The target is a phage-derived, Gp49-like protein from Flavobacterium, and the sequence shown may be one domain of it.

Target sequence: MEVKFAKQVGEFLQKVDLKHRIKIIENIELATNNINSNLLKKLTNEIWEFRTRIQGIHYRILCFWDKRDKENTIIFCSNGFIKKTNKTPLNEITKANKIHTEYFT

Starting nanobody, with residues numbered straight along the chain: QVQLAESGGGLVQPGGSLRLSCSASGGNIFLVLMGWYRQAPGKQRELVASIMALVDDLTNYADSVKGRFTISRDNVEKRVYLEMNNLKPEDTAVYYCNAISSDGDYWGQGTQVTVSS

A model of the two together, with the target as the first chain:
């Protein structure tokens, strides 16, 4: 299993405080080792989110699975944001869906 | 308990090249951020380069080494490398390997790099 990142996720992470960035990356690693964790949740049929909470800030990274290679499943991270409400913003889900469509076209 | 070991330091002429290596051993801790610091006599320790796990494009370099030094990491072997090209006398320092996780901040013993004619 590999985790891959769209360029905009790298750019988002560069703007995040270093302590928070370290925790986000650790949580991604933990979630990929334990799929049933609270750190990776399904949002739609295709879109999932990595979750990190630190110092009252709720970080989200949207992703999707690529299982076309039986020997190497990929999790592709499409976009990242700070969640300010109880629901994942529709515009962020729309971005992730667009990237998902482009990835598989 | 994580231990970091540096190698590859030495004496080199100006314009020369060196490759530093750092290996991590002990413990079963995911090392999120790895990098190199240096300390010249009478100066404070400064960041040279760092590289984040999982996101290979997430590197950071001191302005004084940009374009001359390249950091890379081998996640399988738990190693970090610093390729130093076009070395200058001002690069003379003890170079320390550093690794950070949420559980701790780890340092190697240091390796001397001397750039002198």
């Amino acid at each position: 299993m590999e985790v891959k990142f769209a360029k905009q996720v790298g750019e988002f992470l560069q703007k995040v405080d270093l302590k928070h960035r370290i925790k986000i990356i650790e949580n991604i690693e933990l979630a990929t080792n334990n799929i049933n964790s609270n750190l990776l949740k399904k949002l739609t049929n295709e879109i999932w989110e990595f979750r990190t909470r630190i110092q009252g800030i709720h970080y989200r990274i949207l992703c999707f699975w690529d299982k076309r290679d039986k020997e190497n499943t990929i999790i592709f991270c499409s976009n990242g944001f700070i969640k300010k409400t109880n629901k994942t913003p529709l515009n962020e889900i729309t971005k992730a869906n667009k990237i998902h469509t482009e990835y598989f076209t | 308990q994580v231990q970091l070991a540096e190698s590859g330091g030495g004496l080199v002429q100006p314009g020369g090249s060196l490759r530093l290596s750092c290996s991590a051993s002990g413990g079963n801790i995911f090392l999120v951020l790895m990098g190199w610091y240096r300390q010249a006599p009478g100066k404070q320790r400064e960041l040279v380069a760092s590289i984040m796990a999982l996101v290979d494009d997430l590197t950071n370099y001191a302005d004084s080494v940009k374009g001359r030094f390249t950091i890379s990491r081998d996640n399988v072997e738990k190693r970090v490398y610093l390729e130093m090209n076009n070395l200058k006398p001002e690069d003379t320092a003890v170079y320390y390997c550093n690794a950070i996780s949420s559980d701790g901040d780890y340092w190697g013993q240091g390796t001397q790099v001397t750039v002198s004619s």

Every structure here is modelled, and every verdict on binding comes from scoring the interfaces in those models, not from a laboratory measurement.

What happens when the first candidate carries the mutation isoleucine 100 to arginine, in the binder's third binding loop, CDR3?

Prediction: the mutation is advantageous, and the candidate becomes the new reference. In the starting nanobody, Ile100 rests against the target's Ile22. Arg100 touches that same residue, so a greasy side chain gives way to a long, positively charged one without any change in the listed contacts. Those contacts don't explain the gain.

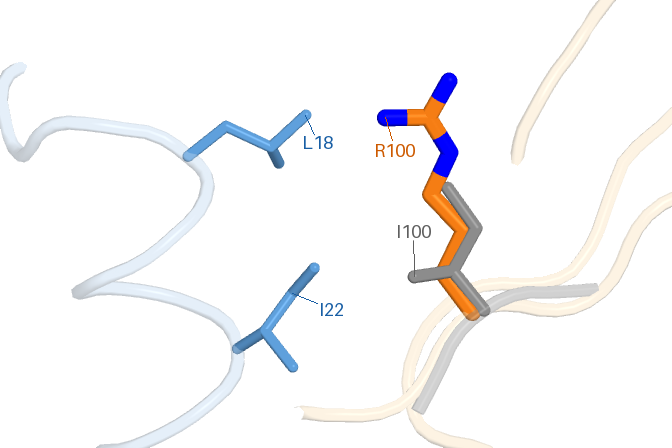
Isoleucine 100 to arginine, with the old side chain in gray, the new one in orange and the target's Leu18 and Ile22 in blue. In every panel, a dashed line is a polar contact in that particular model; only those that persist from model to model count as bonds in the text.

With Arg100 in place, what does valine 55 to isoleucine do in CDR2, the second binding loop?

Prediction: it is tolerated, ranking about level with the reference, which stays as it is. Val55 sits against the target's Phe5. Ile55 keeps that contact and adds one to the target's Ile25. The two side chains are alike in character, both branched and hydrophobic, which probably explains why the swap matters so little.

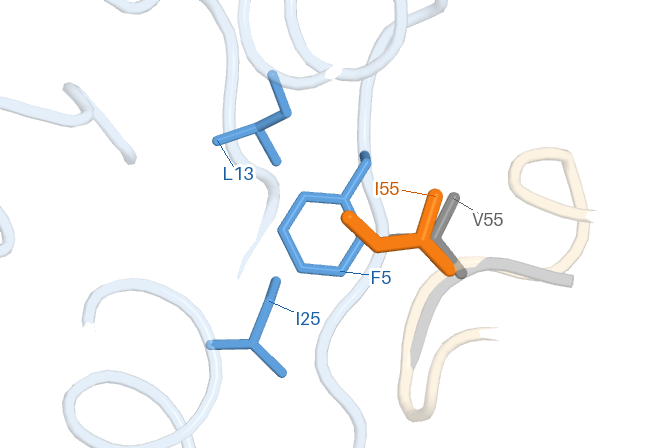
Valine 55 to isoleucine, shown with the target's Phe5, Leu13 and Ile25.

Serine 102, also in CDR3, is small and polar. How does the candidate with serine 102 to aspartate compare?

Prediction: this mutation is severely damaging, and the reference is kept. Ser102 hydrogen-bonds to the target's Glu26, both through its backbone and through a second bond. With Asp102, the model no longer settles on a reliable placement for the binder, so no new contacts can be read from it. A likely reason is charge: aspartate brings a negative group towards a glutamate that is negative too.

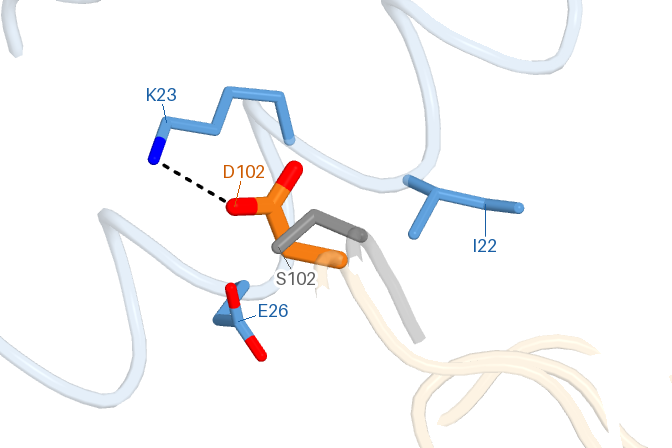
Serine 102 to aspartate, shown with the target's Ile22, Lys23 and Glu26.

Does CDR1, the first binding loop, do better or worse with leucine 33 to tyrosine?

Prediction: the candidate binds more tightly than the reference and replaces it. Leu33 touches only the target's Leu18, whereas Tyr33 reaches both Leu18 and Ile22. Nearby, the binder's Met52 picks up contacts with the same two target residues, and the backbone of Thr59 gains a hydrogen bond to the target's Gln14. The larger aromatic side chain plausibly covers more of this hydrophobic patch.

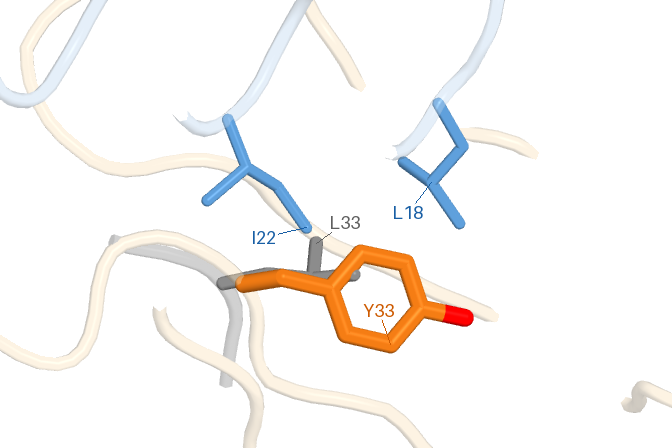
Leucine 33 to tyrosine, shown with the target's Leu18 and Ile22.

Next door in CDR1 is phenylalanine 30. What follows from phenylalanine 30 to leucine, now that the reference holds both Arg100 and Tyr33?

Prediction: the candidate ranks lower, so the reference is unchanged. Phe30 lies along the target's Glu26 and Glu29, and Leu30 still touches both. The losses are elsewhere: Met52 leaves the target's Leu18, and the hydrogen bonds from Thr59 and Asn60 to Gln14 disappear. Leucine is smaller and lacks the aromatic ring, which may leave this edge less well filled.

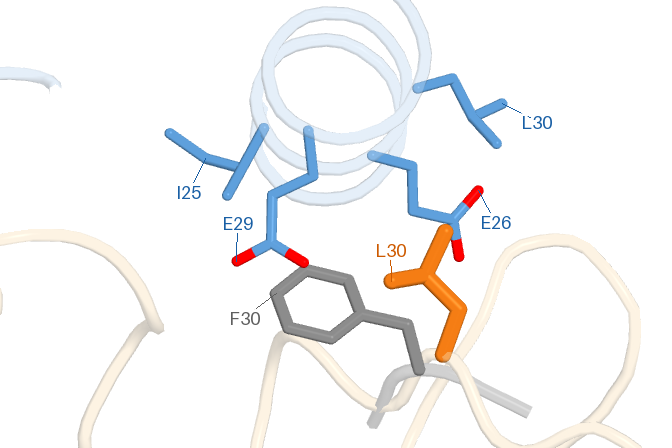
Phenylalanine 30 to leucine, shown with the target's Ile25, Glu26, Glu29 and Leu30.

Position 55 comes up again, this time with valine 55 to methionine. Does a longer, unbranched side chain suit it?

Prediction: binding is strongly diminished, and the reference stands. Val55 packs against the target's Phe5, but Met55 lies against Glu2 instead. Leu54 also loses its contact with the target's Glu29, and Thr59 and Asn60 lose their hydrogen bonds to Gln14. One plausible reading is that methionine's extra length carries it past the hydrophobic phenylalanine to a charged neighbour.

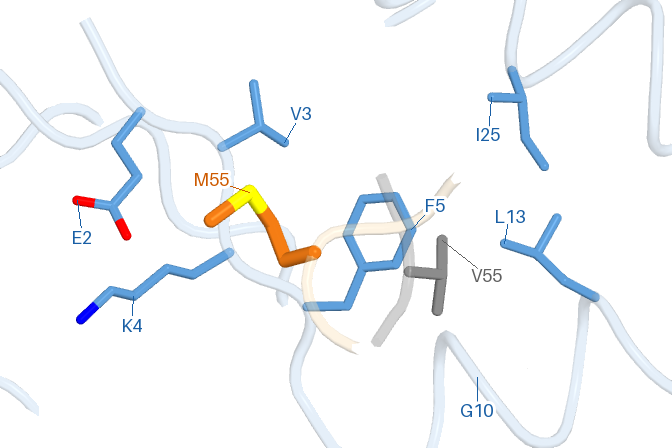
Valine 55 to methionine, shown with the target's Glu2, Val3, Lys4, Phe5, Gly10, Leu13 and Ile25.

What if position 102 takes a large aromatic residue, through serine 102 to tyrosine?

Prediction: there is no real difference in rank, and the reference remains. The backbone hydrogen bond to the target's Glu26 survives, while the second bond that Ser102 makes to Glu26 is gone. In exchange, Tyr102 packs against the target's Lys19 and Lys23. The new contacts may roughly offset the lost bond, and tyrosine, unlike aspartate, brings no negative charge near Glu26.

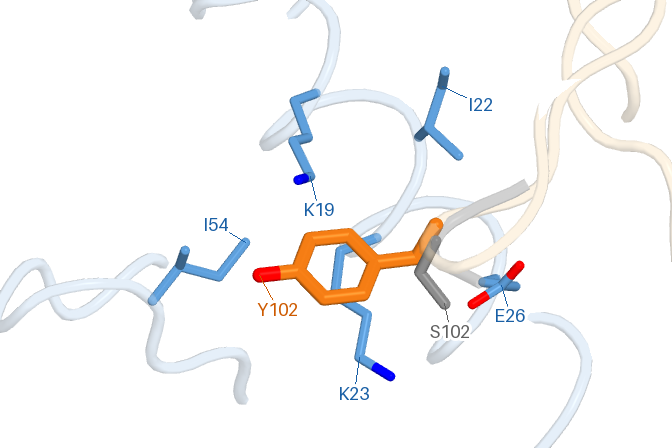
Serine 102 to tyrosine, shown with the target's Lys19, Ile22, Lys23, Glu26 and Ile54.

Leucine and isoleucine contain the same atoms, arranged differently. Does leucine 54 to isoleucine, in CDR2, make any difference?

Prediction: yes, the candidate is a poorer predicted binder, and the reference holds. Leu54 touches the target's Phe5, Ile25 and Glu29. Ile54 keeps the last two and gains Ile28 but gives up Phe5, and Met52 loses its contact with Leu18. Hydrophobicity barely changes, so side-chain shape is the likelier cause.

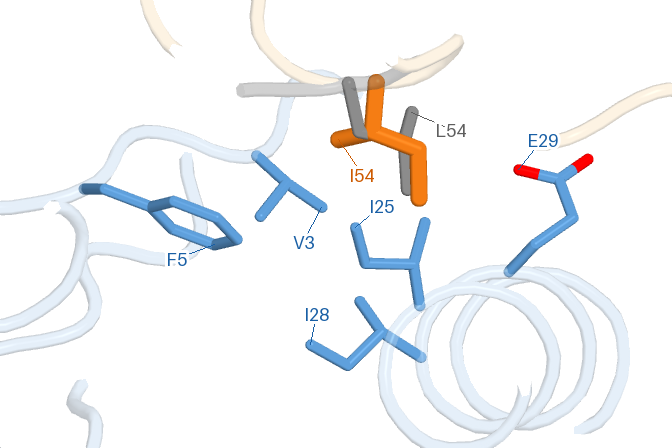
Leucine 54 to isoleucine, shown with the target's Val3, Phe5, Ile25, Ile28 and Glu29.

Back in CDR1, how does the candidate fare when a side chain is trimmed, by valine 32 to alanine?

Prediction: the mutation boosts binding, and this candidate becomes the reference, now carrying Arg100, Tyr33 and Ala32. Val32 touches the target's Ile22, Ile25 and Glu26; Ala32 keeps the two isoleucines and drops the glutamate. Meanwhile the binder's Phe30 gains a contact with Ile25. Perhaps the smaller residue leaves room for its neighbour to sit closer.

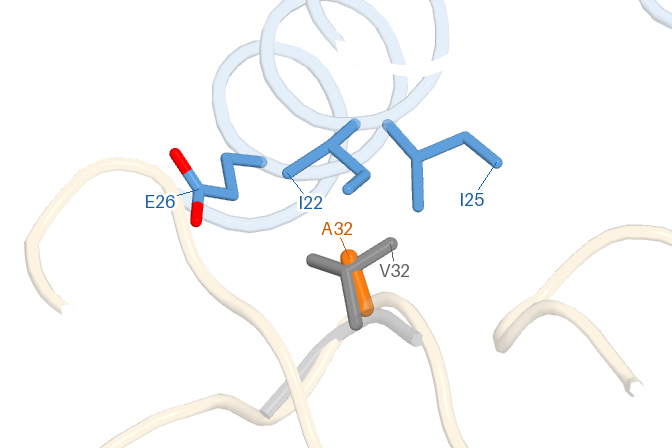
Valine 32 to alanine, shown with the target's Ile22, Ile25 and Glu26.

The target's Arg21 lies near Tyr33. Would a negative charge there, from tyrosine 33 to aspartate, be useful?

Prediction: it is heavily damaging, and the reference is kept. Asp33 does form a salt bridge with Arg21, but the contacts Tyr33 makes with the target's Leu18 and Ile22 are lost. Met52 also leaves Ile22, Leu58 leaves Leu13, and Asn60 loses its hydrogen bond to Gln14. A single charge pair probably doesn't repay the loss of so much hydrophobic contact.

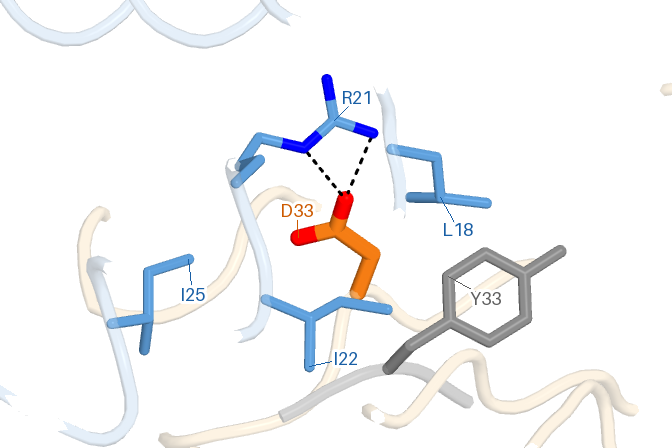
Tyrosine 33 to aspartate, shown with the target's Leu18, Arg21, Ile22 and Ile25.

Valine 55 to isoleucine returns, now on a reference with a different CDR1. Does the new setting change its effect?

Prediction: it doesn't; the candidate again ranks about the same, and the reference is not replaced. Val55 already touches both Phe5 and Ile25 of the target here, and Ile55 touches the same pair. The extra carbon adds no new partner, in keeping with a neutral result.

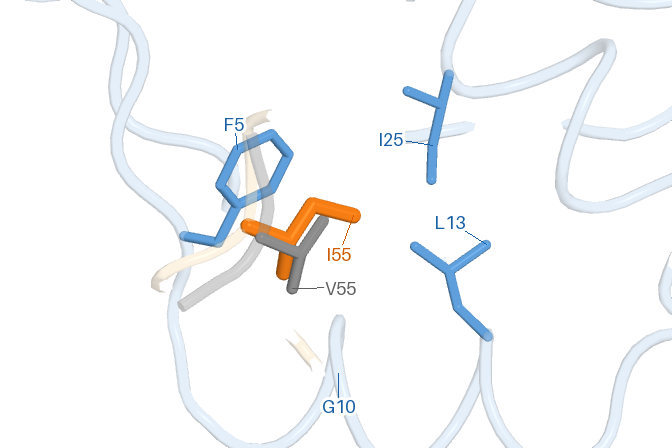
Valine 55 to isoleucine on the later reference, shown with the target's Phe5, Gly10, Leu13 and Ile25.

Can position 32 hold a bigger hydrophobic residue, as in alanine 32 to leucine?

Prediction: the candidate falls far below the reference, which stays. The whole binder shifts in its modelled placement. Leu32 keeps the target's Ile25 and gains Glu29 but loses Ile22, while Phe30 gives up both Ile25 and Glu26, and Met52 gives up Ile22. Leucine is probably too bulky for this spot, pushing the binder out of position.

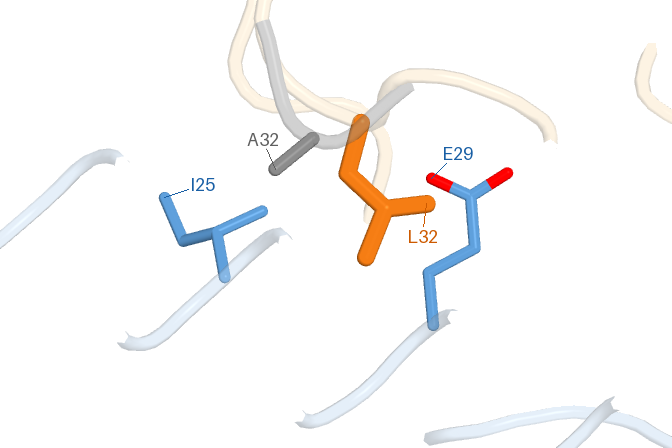
Alanine 32 to leucine, with the reference binder laid onto the candidate's model, and the target's Ile25 and Glu29.

And a charged residue at the same place, through alanine 32 to glutamate?

Prediction: this is a much weaker binder than the reference, which is retained. Ala32 rests on the target's Ile22 and Ile25, but with Glu32 the model gives no dependable arrangement of the two proteins. Glutamate puts a negative charge beside hydrophobic residues, with the target's own Glu26 close by, and either could plausibly count against it.

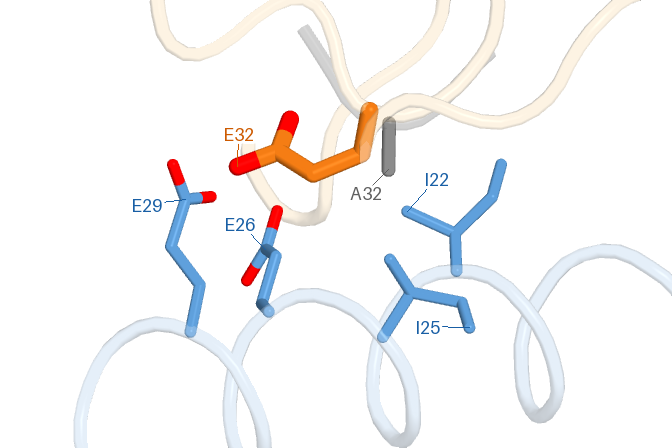
Alanine 32 to glutamate, shown with the target's Ile22, Ile25, Glu26 and Glu29.

Methionine 52, in CDR2, is similar in length to glutamine. What does methionine 52 to glutamine change?

Prediction: binding is greatly diminished, and the reference carries on. Met52 spans the target's Leu18, Arg21, Ile22 and Ile25. Gln52 keeps only Arg21 and Ile25. In addition, Leu58 leaves the target's Gly10, and the backbone hydrogen bond from Thr59 to Gln14 is lost. The polar amide is presumably a poor match for a surface lined with leucine and isoleucine.

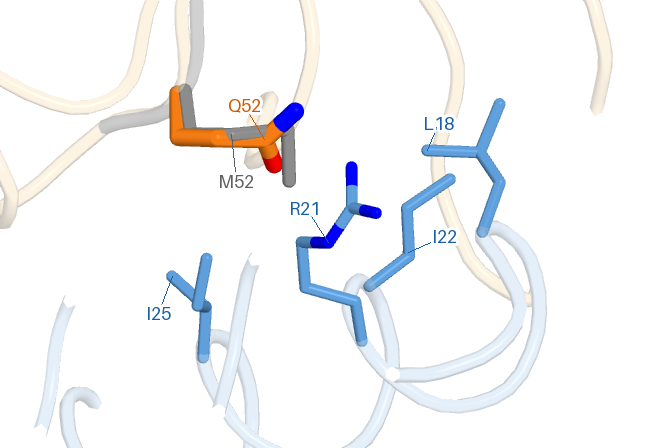
Methionine 52 to glutamine, shown with the target's Leu18, Arg21, Ile22 and Ile25.

Does CDR3 accept an aromatic residue in place of its charged one, by arginine 100 to tyrosine?

Prediction: the candidate ranks far lower, so Arg100 stays in the reference. Tyr100 still packs against the target's Ile22, just as Arg100 does. Other contacts fall away: Leu54 with Glu29, Val55 with Ile25, and the hydrogen bond from Asn60 to Gln14. Why a change in CDR3 should disturb these is not clear from the contacts.

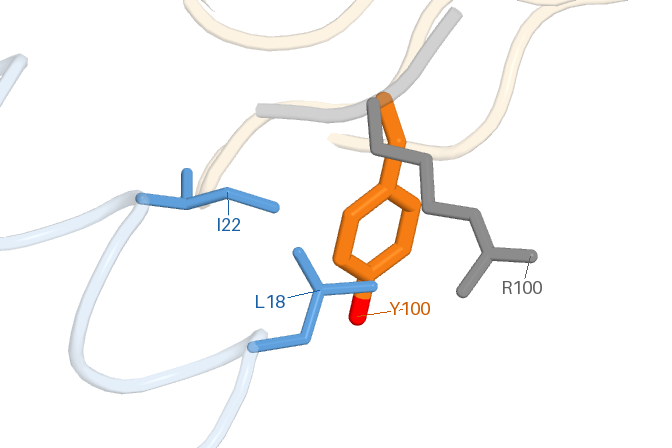
Arginine 100 to tyrosine, shown with the target's Leu18 and Ile22.

What becomes of the far end of CDR2 with leucine 58 to phenylalanine?

Prediction: the mutation is strongly damaging, and the reference is unaltered. Leu58 nestles against the target's Gly10, Leu13 and Gln14. Phe58 keeps Gly10, loses the other two and turns up against Phe5, a residue that Leu54 then no longer touches. Val55 loses Ile25, and Thr59 loses its backbone hydrogen bond to Gln14. The larger ring seems to crowd out its neighbours.

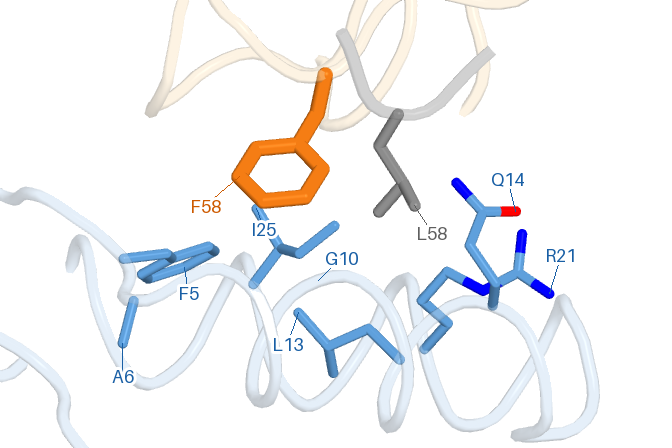
Leucine 58 to phenylalanine, shown with the target's Phe5, Ala6, Gly10, Leu13, Gln14, Arg21 and Ile25.

How much depends on having a side chain at position 33 at all? Tyrosine 33 to glycine puts that to the test.

Prediction: a great deal, since the candidate is a far poorer predicted binder and the reference remains. Gly33 makes no lasting contact with the target, so Leu18 and Ile22 lose their aromatic partner. Phe30 and Val55 both leave Ile25, Leu58 leaves Gly10, and Phe30 touches the target's Leu30 instead. Glycine has no side chain with which to cover the patch.

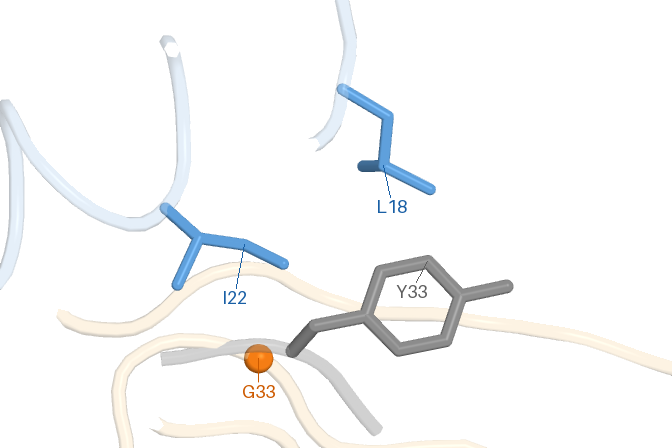
Tyrosine 33 to glycine, shown with the target's Leu18 and Ile22.

Arginine is long enough to reach the same patch. How does tyrosine 33 to arginine compare?

Prediction: the candidate binds more weakly, though the drop is smaller than with aspartate or glycine, and the reference is kept. Arg33 still touches both Leu18 and Ile22 on the target; the only listed loss is Val55's contact with Ile25. Reach is therefore not the problem. More likely, a charged group is a less comfortable neighbour for these hydrophobic residues than an aromatic ring.

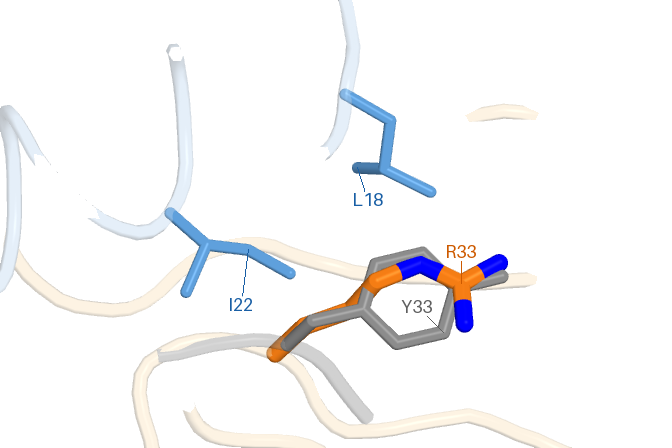
Tyrosine 33 to arginine, shown with the target's Leu18 and Ile22.

Finally, can a branched side chain stand in for the ring at position 30, by phenylalanine 30 to isoleucine?

Prediction: the mutation is very damaging, and the reference keeps Phe30. That residue spans the target's Ile25, Glu26 and Glu29, whereas Ile30 holds on to Glu29 alone. Leu54 loses Glu29 as well, and the hydrogen bonds from Thr59 and Asn60 to Gln14 vanish. Isoleucine is probably too small to cover what the ring covers.

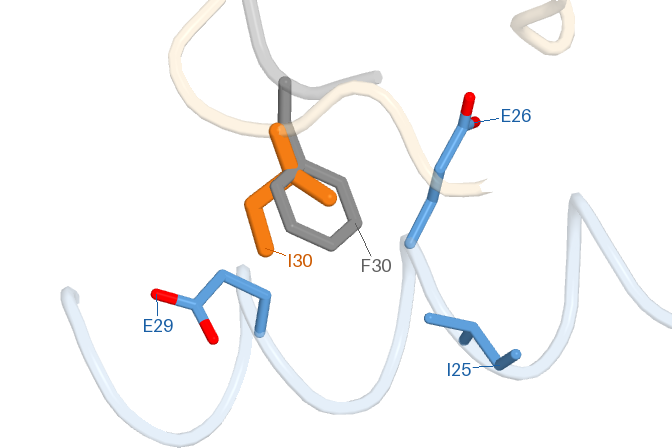
Phenylalanine 30 to isoleucine, shown with the target's Ile25, Glu26 and Glu29.

The best design overall is the last reference, which differs from the starting nanobody by Ala32, Tyr33 and Arg100 and is predicted to bind far more tightly.

Final sequence: QVQLAESGGGLVQPGGSLRLSCSASGGNIFLAYMGWYRQAPGKQRELVASIMALVDDLTNYADSVKGRFTISRDNVEKRVYLEMNNLKPEDTAVYYCNARSSDGDYWGQGTQVTVSS

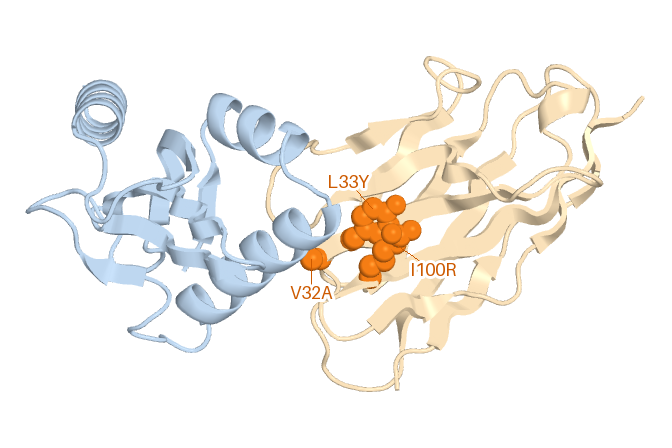
The whole modelled complex, with the target in pale blue, the binder in pale orange, and the side chains at positions 32, 33 and 100 as orange spheres.

What, then, do the predictions favor against this target? Its helices offer a hydrophobic strip, with Leu18, Ile22 and Ile25 at the center and Phe5 on a neighbouring strand, edged by Glu26 and Glu29. Across the center, they favor tyrosine at binder position 33 and methionine at 52, and they count against glutamine at 52 and aspartate, glycine or, less severely, arginine at 33. Position 32 wants something small: alanine outranks valine, while leucine and glutamate both fare badly. Position 30 wants the phenylalanine ring rather than leucine or isoleucine.

In CDR2, shape matters as much as greasiness. Leucine is preferred at 54 over isoleucine and at 58 over phenylalanine, while 55 takes valine or isoleucine equally but not methionine. The hydrogen bonds from Thr59 and Asn60 to Gln14 are lost in several weaker candidates, so they seem worth preserving, though neither residue is itself mutated. In CDR3, serine and tyrosine rank alike at 102, and aspartate, facing Glu26, is best avoided. Arginine is favored at 100 over isoleucine and tyrosine, for reasons the contacts leave open.